# Design review: a nanobody against primosomal replication protein N

The starting design is a 120-residue nanobody that rests on several strands of the bacterial primosomal replication protein N and reaches the loops beside them.

Target sequence: MSRRTLGTNLLVIDGEVVQIETLRYTPAGIPLLSFVLRHLSEQVEAGMQRRVECDVNAMVMGPLAEKSQSIKVGEFVKASGFLAKRSLKSTQLVMHINTLDAI

Starting design: QVQLVETGGGLVQAGGSLRLSCAASGNTDFLLMMGWFRQAPGKQRELVAAIYINGQIDYADSVKGRFTISRDNTKGSVYLQMNSLKPEDTAVYYCAAILWDDSGELAEYWGRGTQVTVSS

The predicted pose of the binder on its target:
Amino acid sequence: MSRRTLGTNLLVIDGEVVQIETLRYTPAGIPLLSFVLRHLSEQVEAGMQRRVECDVNAMVMGPLAEKSQSIKVGEFVKASGFLAKRSLKSTQLVMHINTLDAI
Amino acid sequence: QVQLVETGGGLVQAGGSLRLSCAASGNTDFLLMMGWFRQAPGKQRELVAAIYINGQIDYADSVKGRFTISRDNTKGSVYLQMNSLKPEDTAVYYCAAILWDDSGELAEYWGRGTQVTVSS
Repeated sequence: MSRRTLGTNLLVIDGEVVQIETLRYTPAGIPLLSFVLRHLSEQVEAGMQRRVECDVNAMVMGPLAEKSQSIKVGEFVKASGFLAKRSLKSTQLVMHINTLDAI
Repeated sequence: QVQLVETGGGLVQAGGSLRLSCAASGNTDFLLMMGWFRQAPGKQRELVAAIYINGQIDYADSVKGRFTISRDNTKGSVYLQMNSLKPEDTAVYYCAAILWDDSGELAEYWGRGTQVTVSS
């Protein structure tokens, strides 16, 4: 137990689904969905507008994965969740989805 | 490596209650899900309740409203409060955990199970 075992880790982002894997199940039968969101926006940095483009790796398990399996490449979605490493050795981040809505 | 140990099973009359506990030891830093499965004789193992790292909770339809899964964040233990038990709930109950291993692949760990027997 650490002195700060809970921290703020919240990402809200929208984007286009540019890649989505077929819904799959773990050996225990738990549904899992992985996809990639391409985000485009204009942000203000140091008083100037800047175009931002990035791809976010996302995943979700459980009932939300099943509910989301009908999402198609090309659809725009708004997602909320948190960021975490895929493994101890990985420098890649994955967004763990809390909510996912078509827009 | 993760080890899971279930406790709290036993014999109970229909309408009664039991609380199952699952203690996890080992490296759970990349935990994705913990949950309870059950298997009755001659039947396939089925999900009873799961709690996911994003806070989602899922229950089998047959236990909704009667069973409650919870997690103690300080201990990393998972509990299943089972109320209004029926003979149909008789099964071996297994704790399971899913996490990313050191290589970034899904790993599943299972406890040895605890027997729950509900008499009429």

Numbering runs sequentially along each chain, with no antibody scheme. Nothing here is measured in a lab: every structure and outcome is a computed prediction.

In CDR1, binder F30 lies along target K85, R86, S87 and L88, and binder L32 meets target M61. In CDR2, Y52 covers target I30, M61, G62 and P63, I53 touches target F82, and N54 and Q56 hydrogen-bond to the target's backbone. In CDR3, W100 packs against target M59 and R86, while E108 grips the target's T26 to A28 stretch. Binder M33, F37, L47 and I98 gather around target I30.

Each design adds substitutions to the running best, initially this starting design. Substitutions always refer to the binder.

## 1. Y52W and I98S

Y52W and I98S are under evaluation, and the result is predicted to be a far looser binder than the running best. No reliable pose emerges. Both original residues contact target I30 and M61, with binder I98 also reaching T26. Tryptophan may crowd this largely nonpolar patch and serine may leave it underfilled, but the effects cannot be separated. Neither is kept.

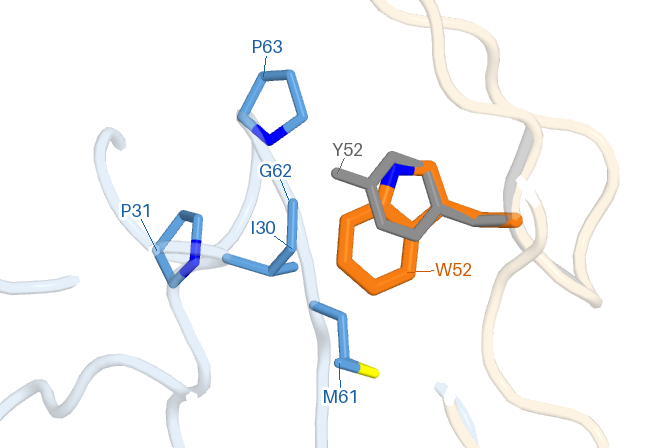
Y52W laid onto the earlier pose near target I30, M61, G62 and P63, with the old side chain gray, the new one orange and target residues blue. Here and below, any dashes link polar atoms that lie close in one sampled model; the text counts only contacts that most of the models share.

## 2. F30L and D101E

This design tries F30L and D101E. The predicted call is reduced binding. Leucine keeps target S87 and L88 but loses K85 and R86, suggesting that it cannot span the loop as the ring does. Binder position 101 only grazes S87 with either acid, and binder D102 gains contact with target K89. The pair is dropped.

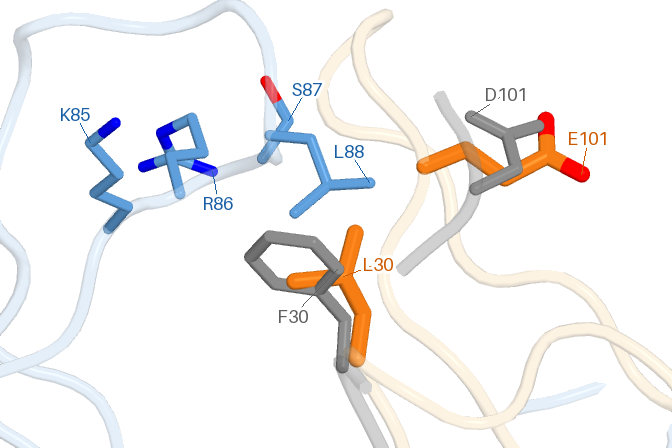
F30L and D101E beside target K85, R86, S87 and L88.

## 3. I53V and N54V

With I53V and N54V, the binder is predicted to hold the target more firmly. V53 still touches target F82. V54 gives up a hydrogen bond to the backbone of target I97 but packs against F82 and H96 as well as N98, so a nonpolar side chain plausibly suits these ring faces. Binder Q56 also shifts its hydrogen bonds from the M61 and L64 backbone to N98. Credit is unresolved, and both substitutions enter the running best.

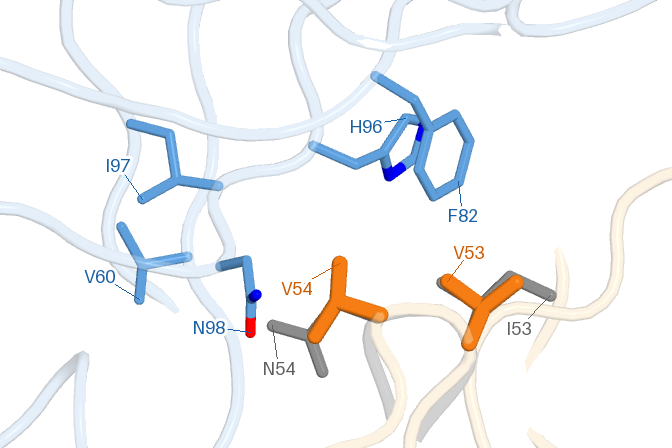
I53V and N54V near target F82, H96, I97 and N98.

## 4. F30Y and Y52L

The pair evaluated is F30Y and Y52L, and it gives a far looser predicted binder. The model cannot place it confidently. One substitution adds a hydroxyl to the ring on the target's K85 to L88 stretch, and the other removes the ring covering target I30 and M61 to P63. Either could be responsible, and both are discarded.

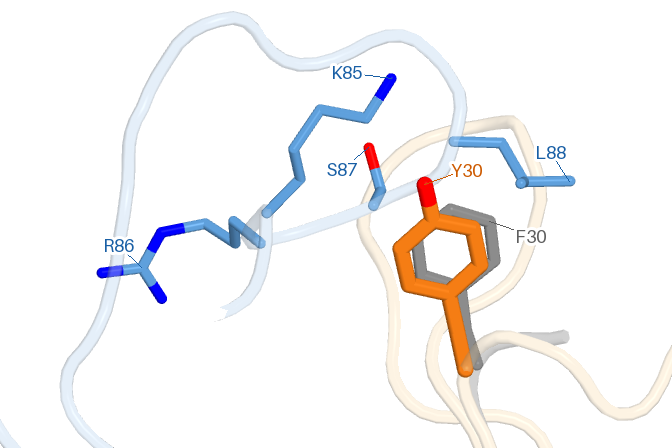
F30Y beside target K85, R86, S87 and L88.

## 5. F30Y and V54N

Here F30Y is combined with V54N. The prediction is greatly reduced binding. Y30 keeps target K85, S87 and L88 but loses R86. N54 recovers its bond to the target I97 backbone while losing F82 and H96, and binder Q56 returns to its original partners. This is consistent with packing mattering more than that bond, though F30Y confounds the comparison. The running best stands.

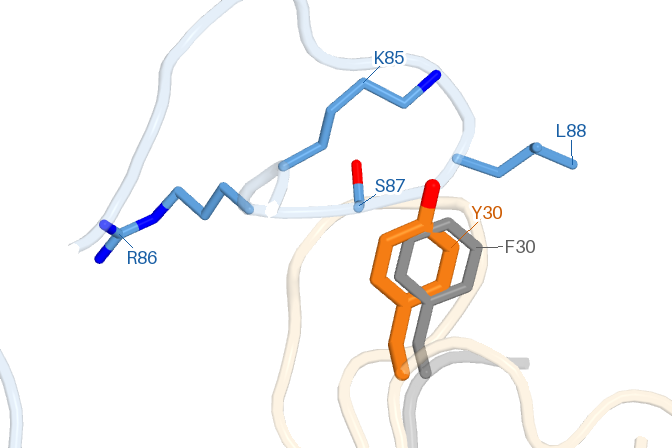
F30Y against target K85, R86, S87 and L88.

## 6. D58Q and E108Y

With D58Q and E108Y, the binder is expected to hold the target far less firmly. It has no dependable pose. D58 only rests against target P63, whereas E108 hydrogen-bonds to T26 and the A28 backbone and packs against P27 and A28. A bulky tyrosine is unlikely to reproduce that arrangement, making it the likelier but unproven cause. Neither is retained.

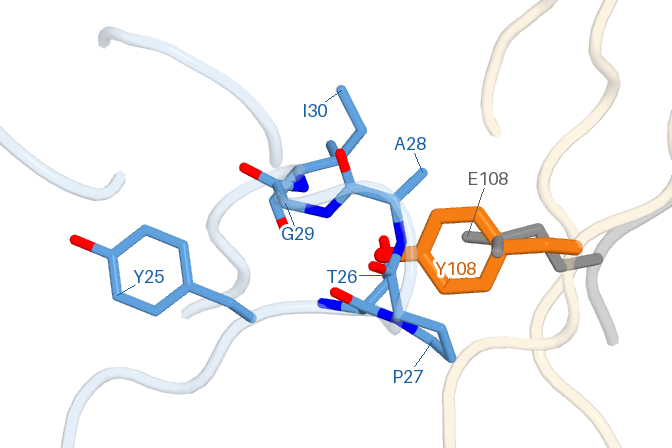
E108Y laid onto the earlier pose near target T26, P27 and A28.

## 7. Q56N and L106I

It is Q56N and L106I that are evaluated here, and the result is a tighter predicted binder than the running best. The shorter N56 keeps the bond to the target N98 backbone and trades the side-chain bond for packing. In CDR3, L106 only brushes target R24 and L32, whereas I106 settles against target L32. A closer fit at either site could explain the gain. Both are carried forward.

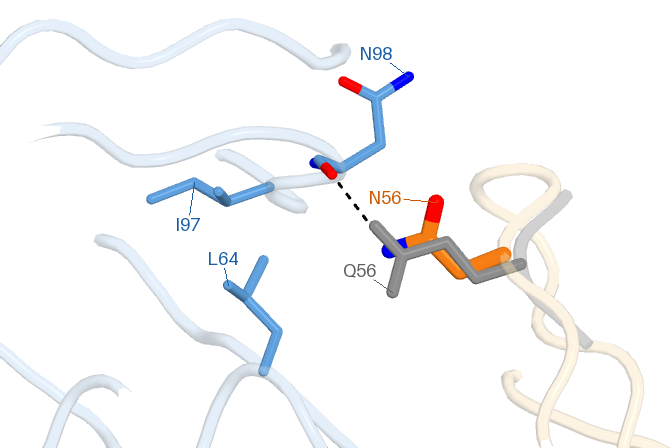
Q56N near target L64, I97 and N98.

## 8. L32W and Y52H

This design carries L32W and Y52H. The computed call is sharply reduced binding. No trustworthy pose is found. Both original residues lie against target M61, so the pair reshapes one patch from two sides. Tryptophan adds considerable bulk, while histidine offers a smaller, more polar ring than tyrosine. Either may fit poorly, and both are dropped.

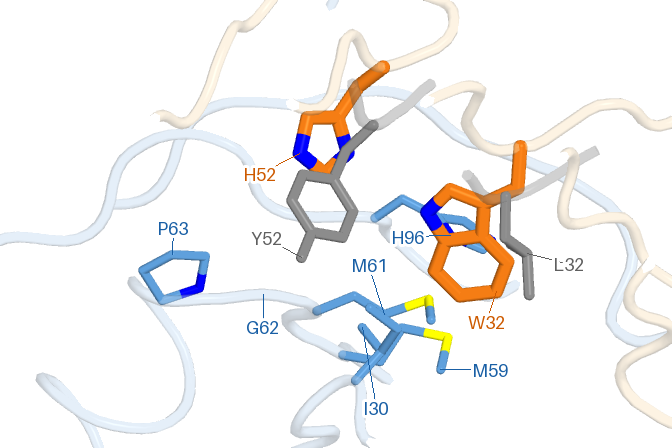
L32W and Y52H around target I30, M59, M61, P63 and H96.

## 9. V53W and D102Q

With V53W and D102Q, the modelled binder holds the target less firmly. W53 reaches beyond target F82 to A84 and H96. D102 scarcely meets target S87, whereas Q102 bonds to it through its own backbone. However, binder F37 loses target I30, so the local gains may come at the cost of seating elsewhere. The pair is not kept.

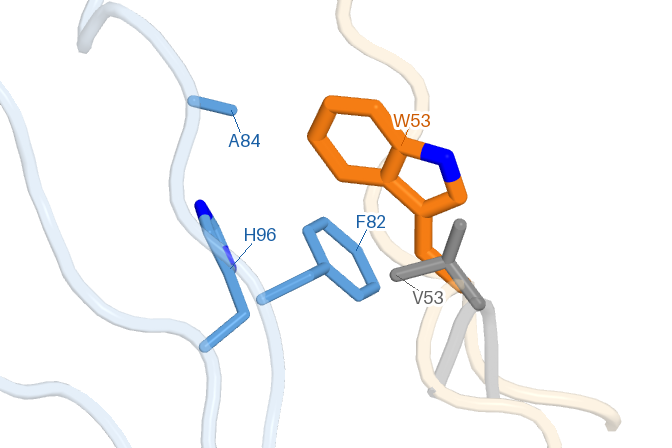
V53W near target F82, A84 and H96.

## 10. F30E and G104Q

F30E and G104Q are evaluated together, giving a binder predicted to be looser than the running best. Glutamate might seem suited to target K85 and R86, yet E30 touches only L88. In CDR3, Q104 packs against R86 but loses the backbone hydrogen bond that glycine makes to it. Both losses plausibly loosen the hold on this loop. Neither substitution stays.

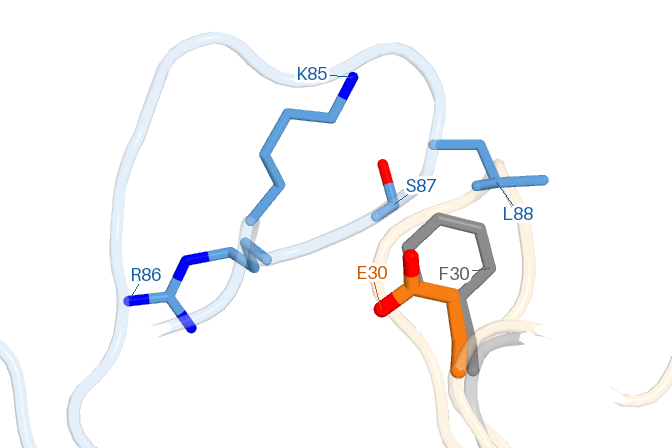
F30E beside target K85, R86, S87 and L88.

## 11. V53L

This design tests V53L alone. The predicted call is much weaker binding. Leucine still contacts target F82, while binder G104 loses its bond to target R86. That distant change does not clearly explain so large a drop. Valine and isoleucine both branch next to the backbone, which might help shape CDR2. V53 remains.

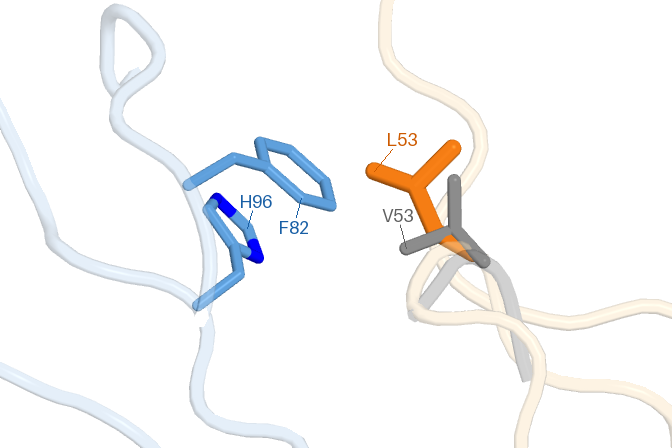
V53L near target F82 and H96.

## 12. D101L and E108I

With D101L and E108I, the binder is predicted to hold the target less firmly. Binder position 101 stays marginal, brushing target S87. I108 retains only target P27, losing both hydrogen bonds and the A28 packing, which supports a need for polar chemistry here. Binder F37 also loses target I30, and a new bond from binder D102 to the target L88 backbone apparently does not compensate. Both substitutions are dropped.

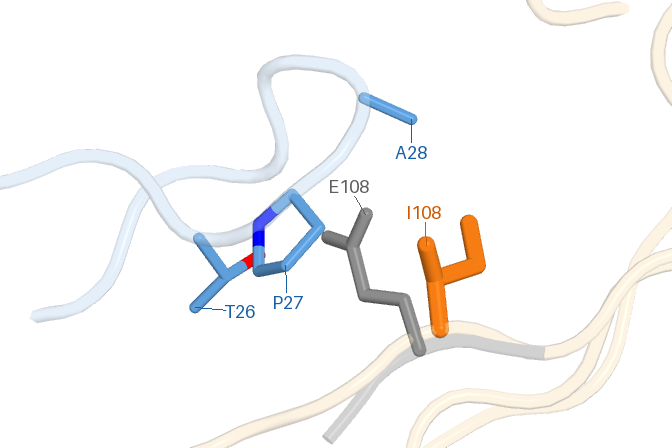
E108I near target T26, P27 and A28.

## 13. Y52P

Y52P is evaluated by itself, and the result is a far looser predicted binder. Its pose is too uncertain to read. Proline removes the broad ring over target I30, M61, G62 and P63, and it also constrains the binder's backbone. Lost coverage, a distorted CDR2 or both could account for the result. Y52 stays.

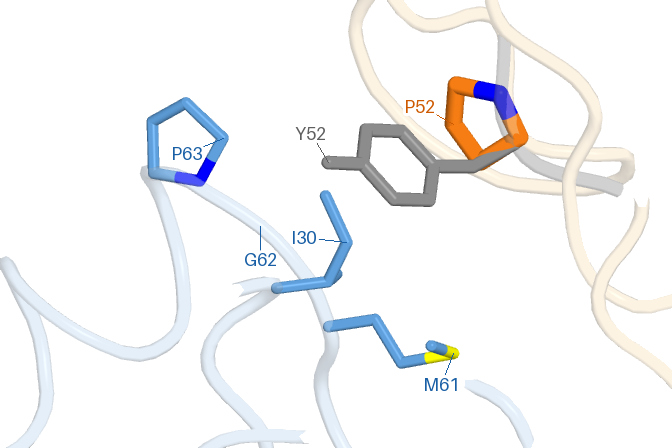
Y52P laid onto the earlier pose near target I30, M61, G62 and P63.

## 14. L32I and D101Q

This design pairs L32I with D101Q. The prediction is a large reduction in binding. The model finds no convincing placement. D101 only skims target R86 and S87, while binder L32 packs against target M61. Isoleucine's different branching may disturb that fit, although the lost charge at binder position 101 could also matter. The running best is unchanged.

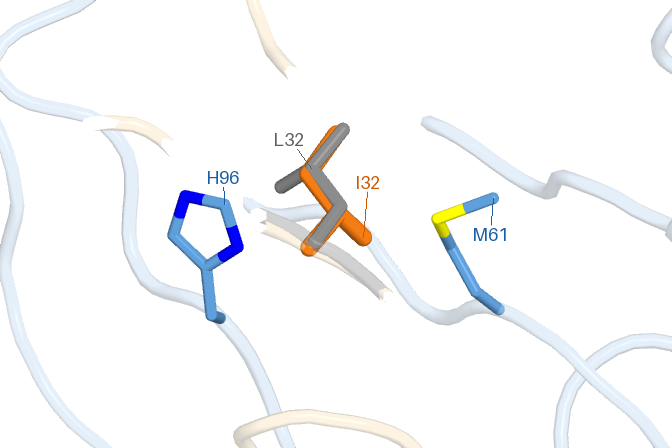
L32I near target M61 and H96.

## 15. Y52I and D102L

With Y52I and D102L, the binder is expected to hold the target much less firmly. Again there is no reliable pose. D102 has little contact beyond grazing target S87, so suspicion falls on Y52I. Every design replacing Y52 loses its pose, suggesting that hydrophobicity alone cannot stand in for tyrosine's shape and hydroxyl. Both substitutions are discarded.

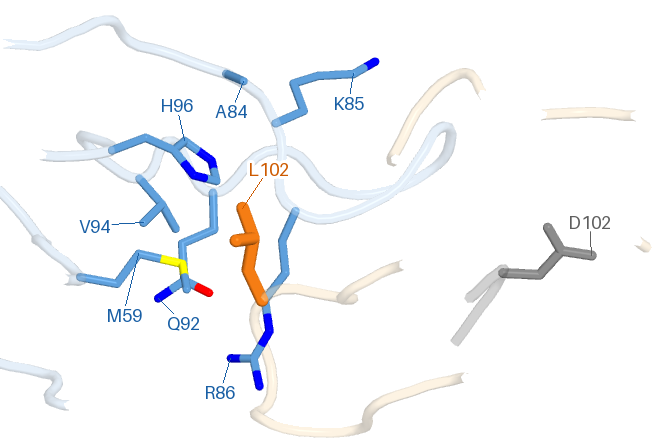
D102L laid onto the earlier pose near target K85, R86, V94 and H96.

## 16. W100F

It is W100F that is being evaluated, and the result is predicted to be a tighter binder than the running best. Phenylalanine packs against target M59 and R86, just as tryptophan does, so the contacts do not explain the gain. The smaller ring may sit more comfortably between those flexible side chains. W100F joins the running best.

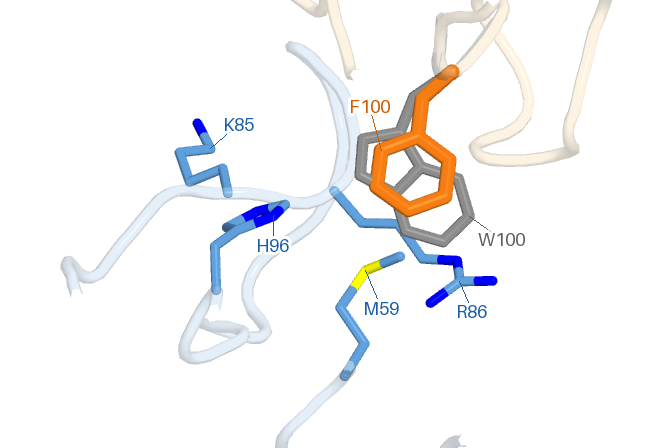
W100F among target M59, K85, R86 and H96.

## 17. V53L

V53L is now tried with F100 in place. The computed call is greatly reduced binding. Leucine again contacts target F82, and this time the bond from binder G104 to target R86 survives. Its loss therefore cannot be the general explanation, and the contacts leave the penalty unexplained. Valine is kept.

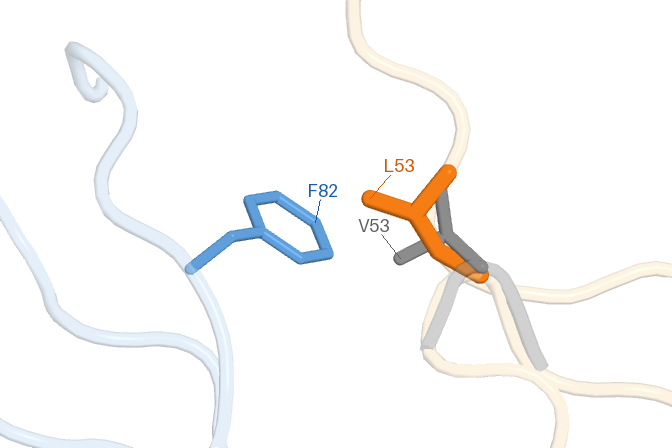
V53L beside target F82.

## 18. F30T and L32M

With F30T and L32M, the binder is predicted to hold the target far less firmly. T30 keeps target S87 and L88 but loses K85 and R86, and binder G104 loses its bond to R86. Binder L32 by now contacts target M59 as well as M61, and M32 adds H96. That extra reach apparently cannot offset the weakened hold on the loop, though neither substitution is isolated. Both are dropped.

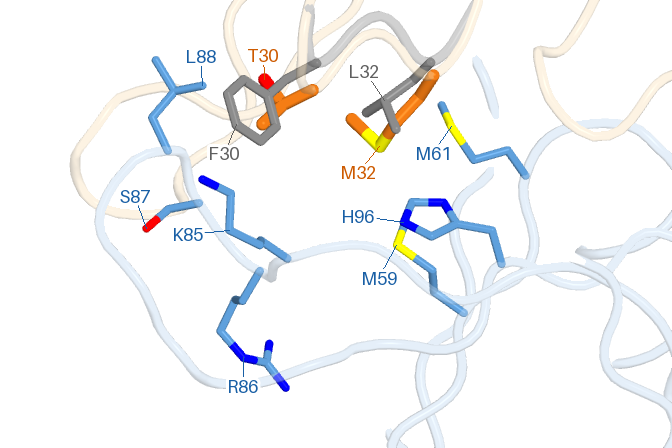
F30T and L32M near target M59, M61, K85 to L88 and H96.

## What this target wants from a binder

The overall best is design 16, which carries I53V, N54V, Q56N, W100F and L106I. Its interface is confidently modelled, and it is predicted to bind far better than the starting design.

Final design: QVQLVETGGGLVQAGGSLRLSCAASGNTDFLLMMGWFRQAPGKQRELVAAIYVVGNIDYADSVKGRFTISRDNTKGSVYLQMNSLKPEDTAVYYCAAILFDDSGEIAEYWGRGTQVTVSS

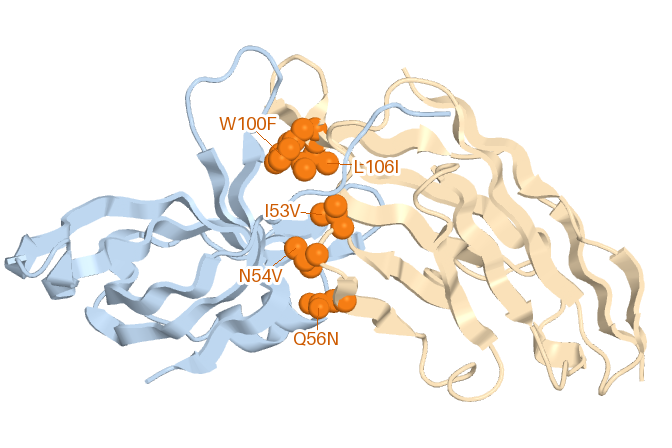
The whole final complex, with the target pale blue, the binder pale orange and side chains that differ from the start as orange spheres.

The predictions favor aromatic rings at three binder positions: F30 along target K85 to L88, Y52 over target I30 and M61 to P63, and F100 against target M59 and R86. Between them, they favor keeping binder L32 on the target's two methionines. Binder M33, F37, L47 and I98 maintain the nonpolar cover of target I30, and I106 adds packing against target L32.

Around target F82, H96 and N98, the favored binder residues are compact: V53, V54 and the polar N56. The predictions also favor preserving the hydrogen bonds of binder E108 to target T26 and A28, and of the binder G104 backbone to target R86.

The clearest things to avoid are leucine at binder position 53 and proline at 52, each unfavorable alone. Other replacements at binder positions 30, 32, 52 and 108 also fare poorly, though that evidence comes from pairs. Added contacts do not guarantee a better prediction, and the designs that improve use small side-chain changes that leave the main anchors in place.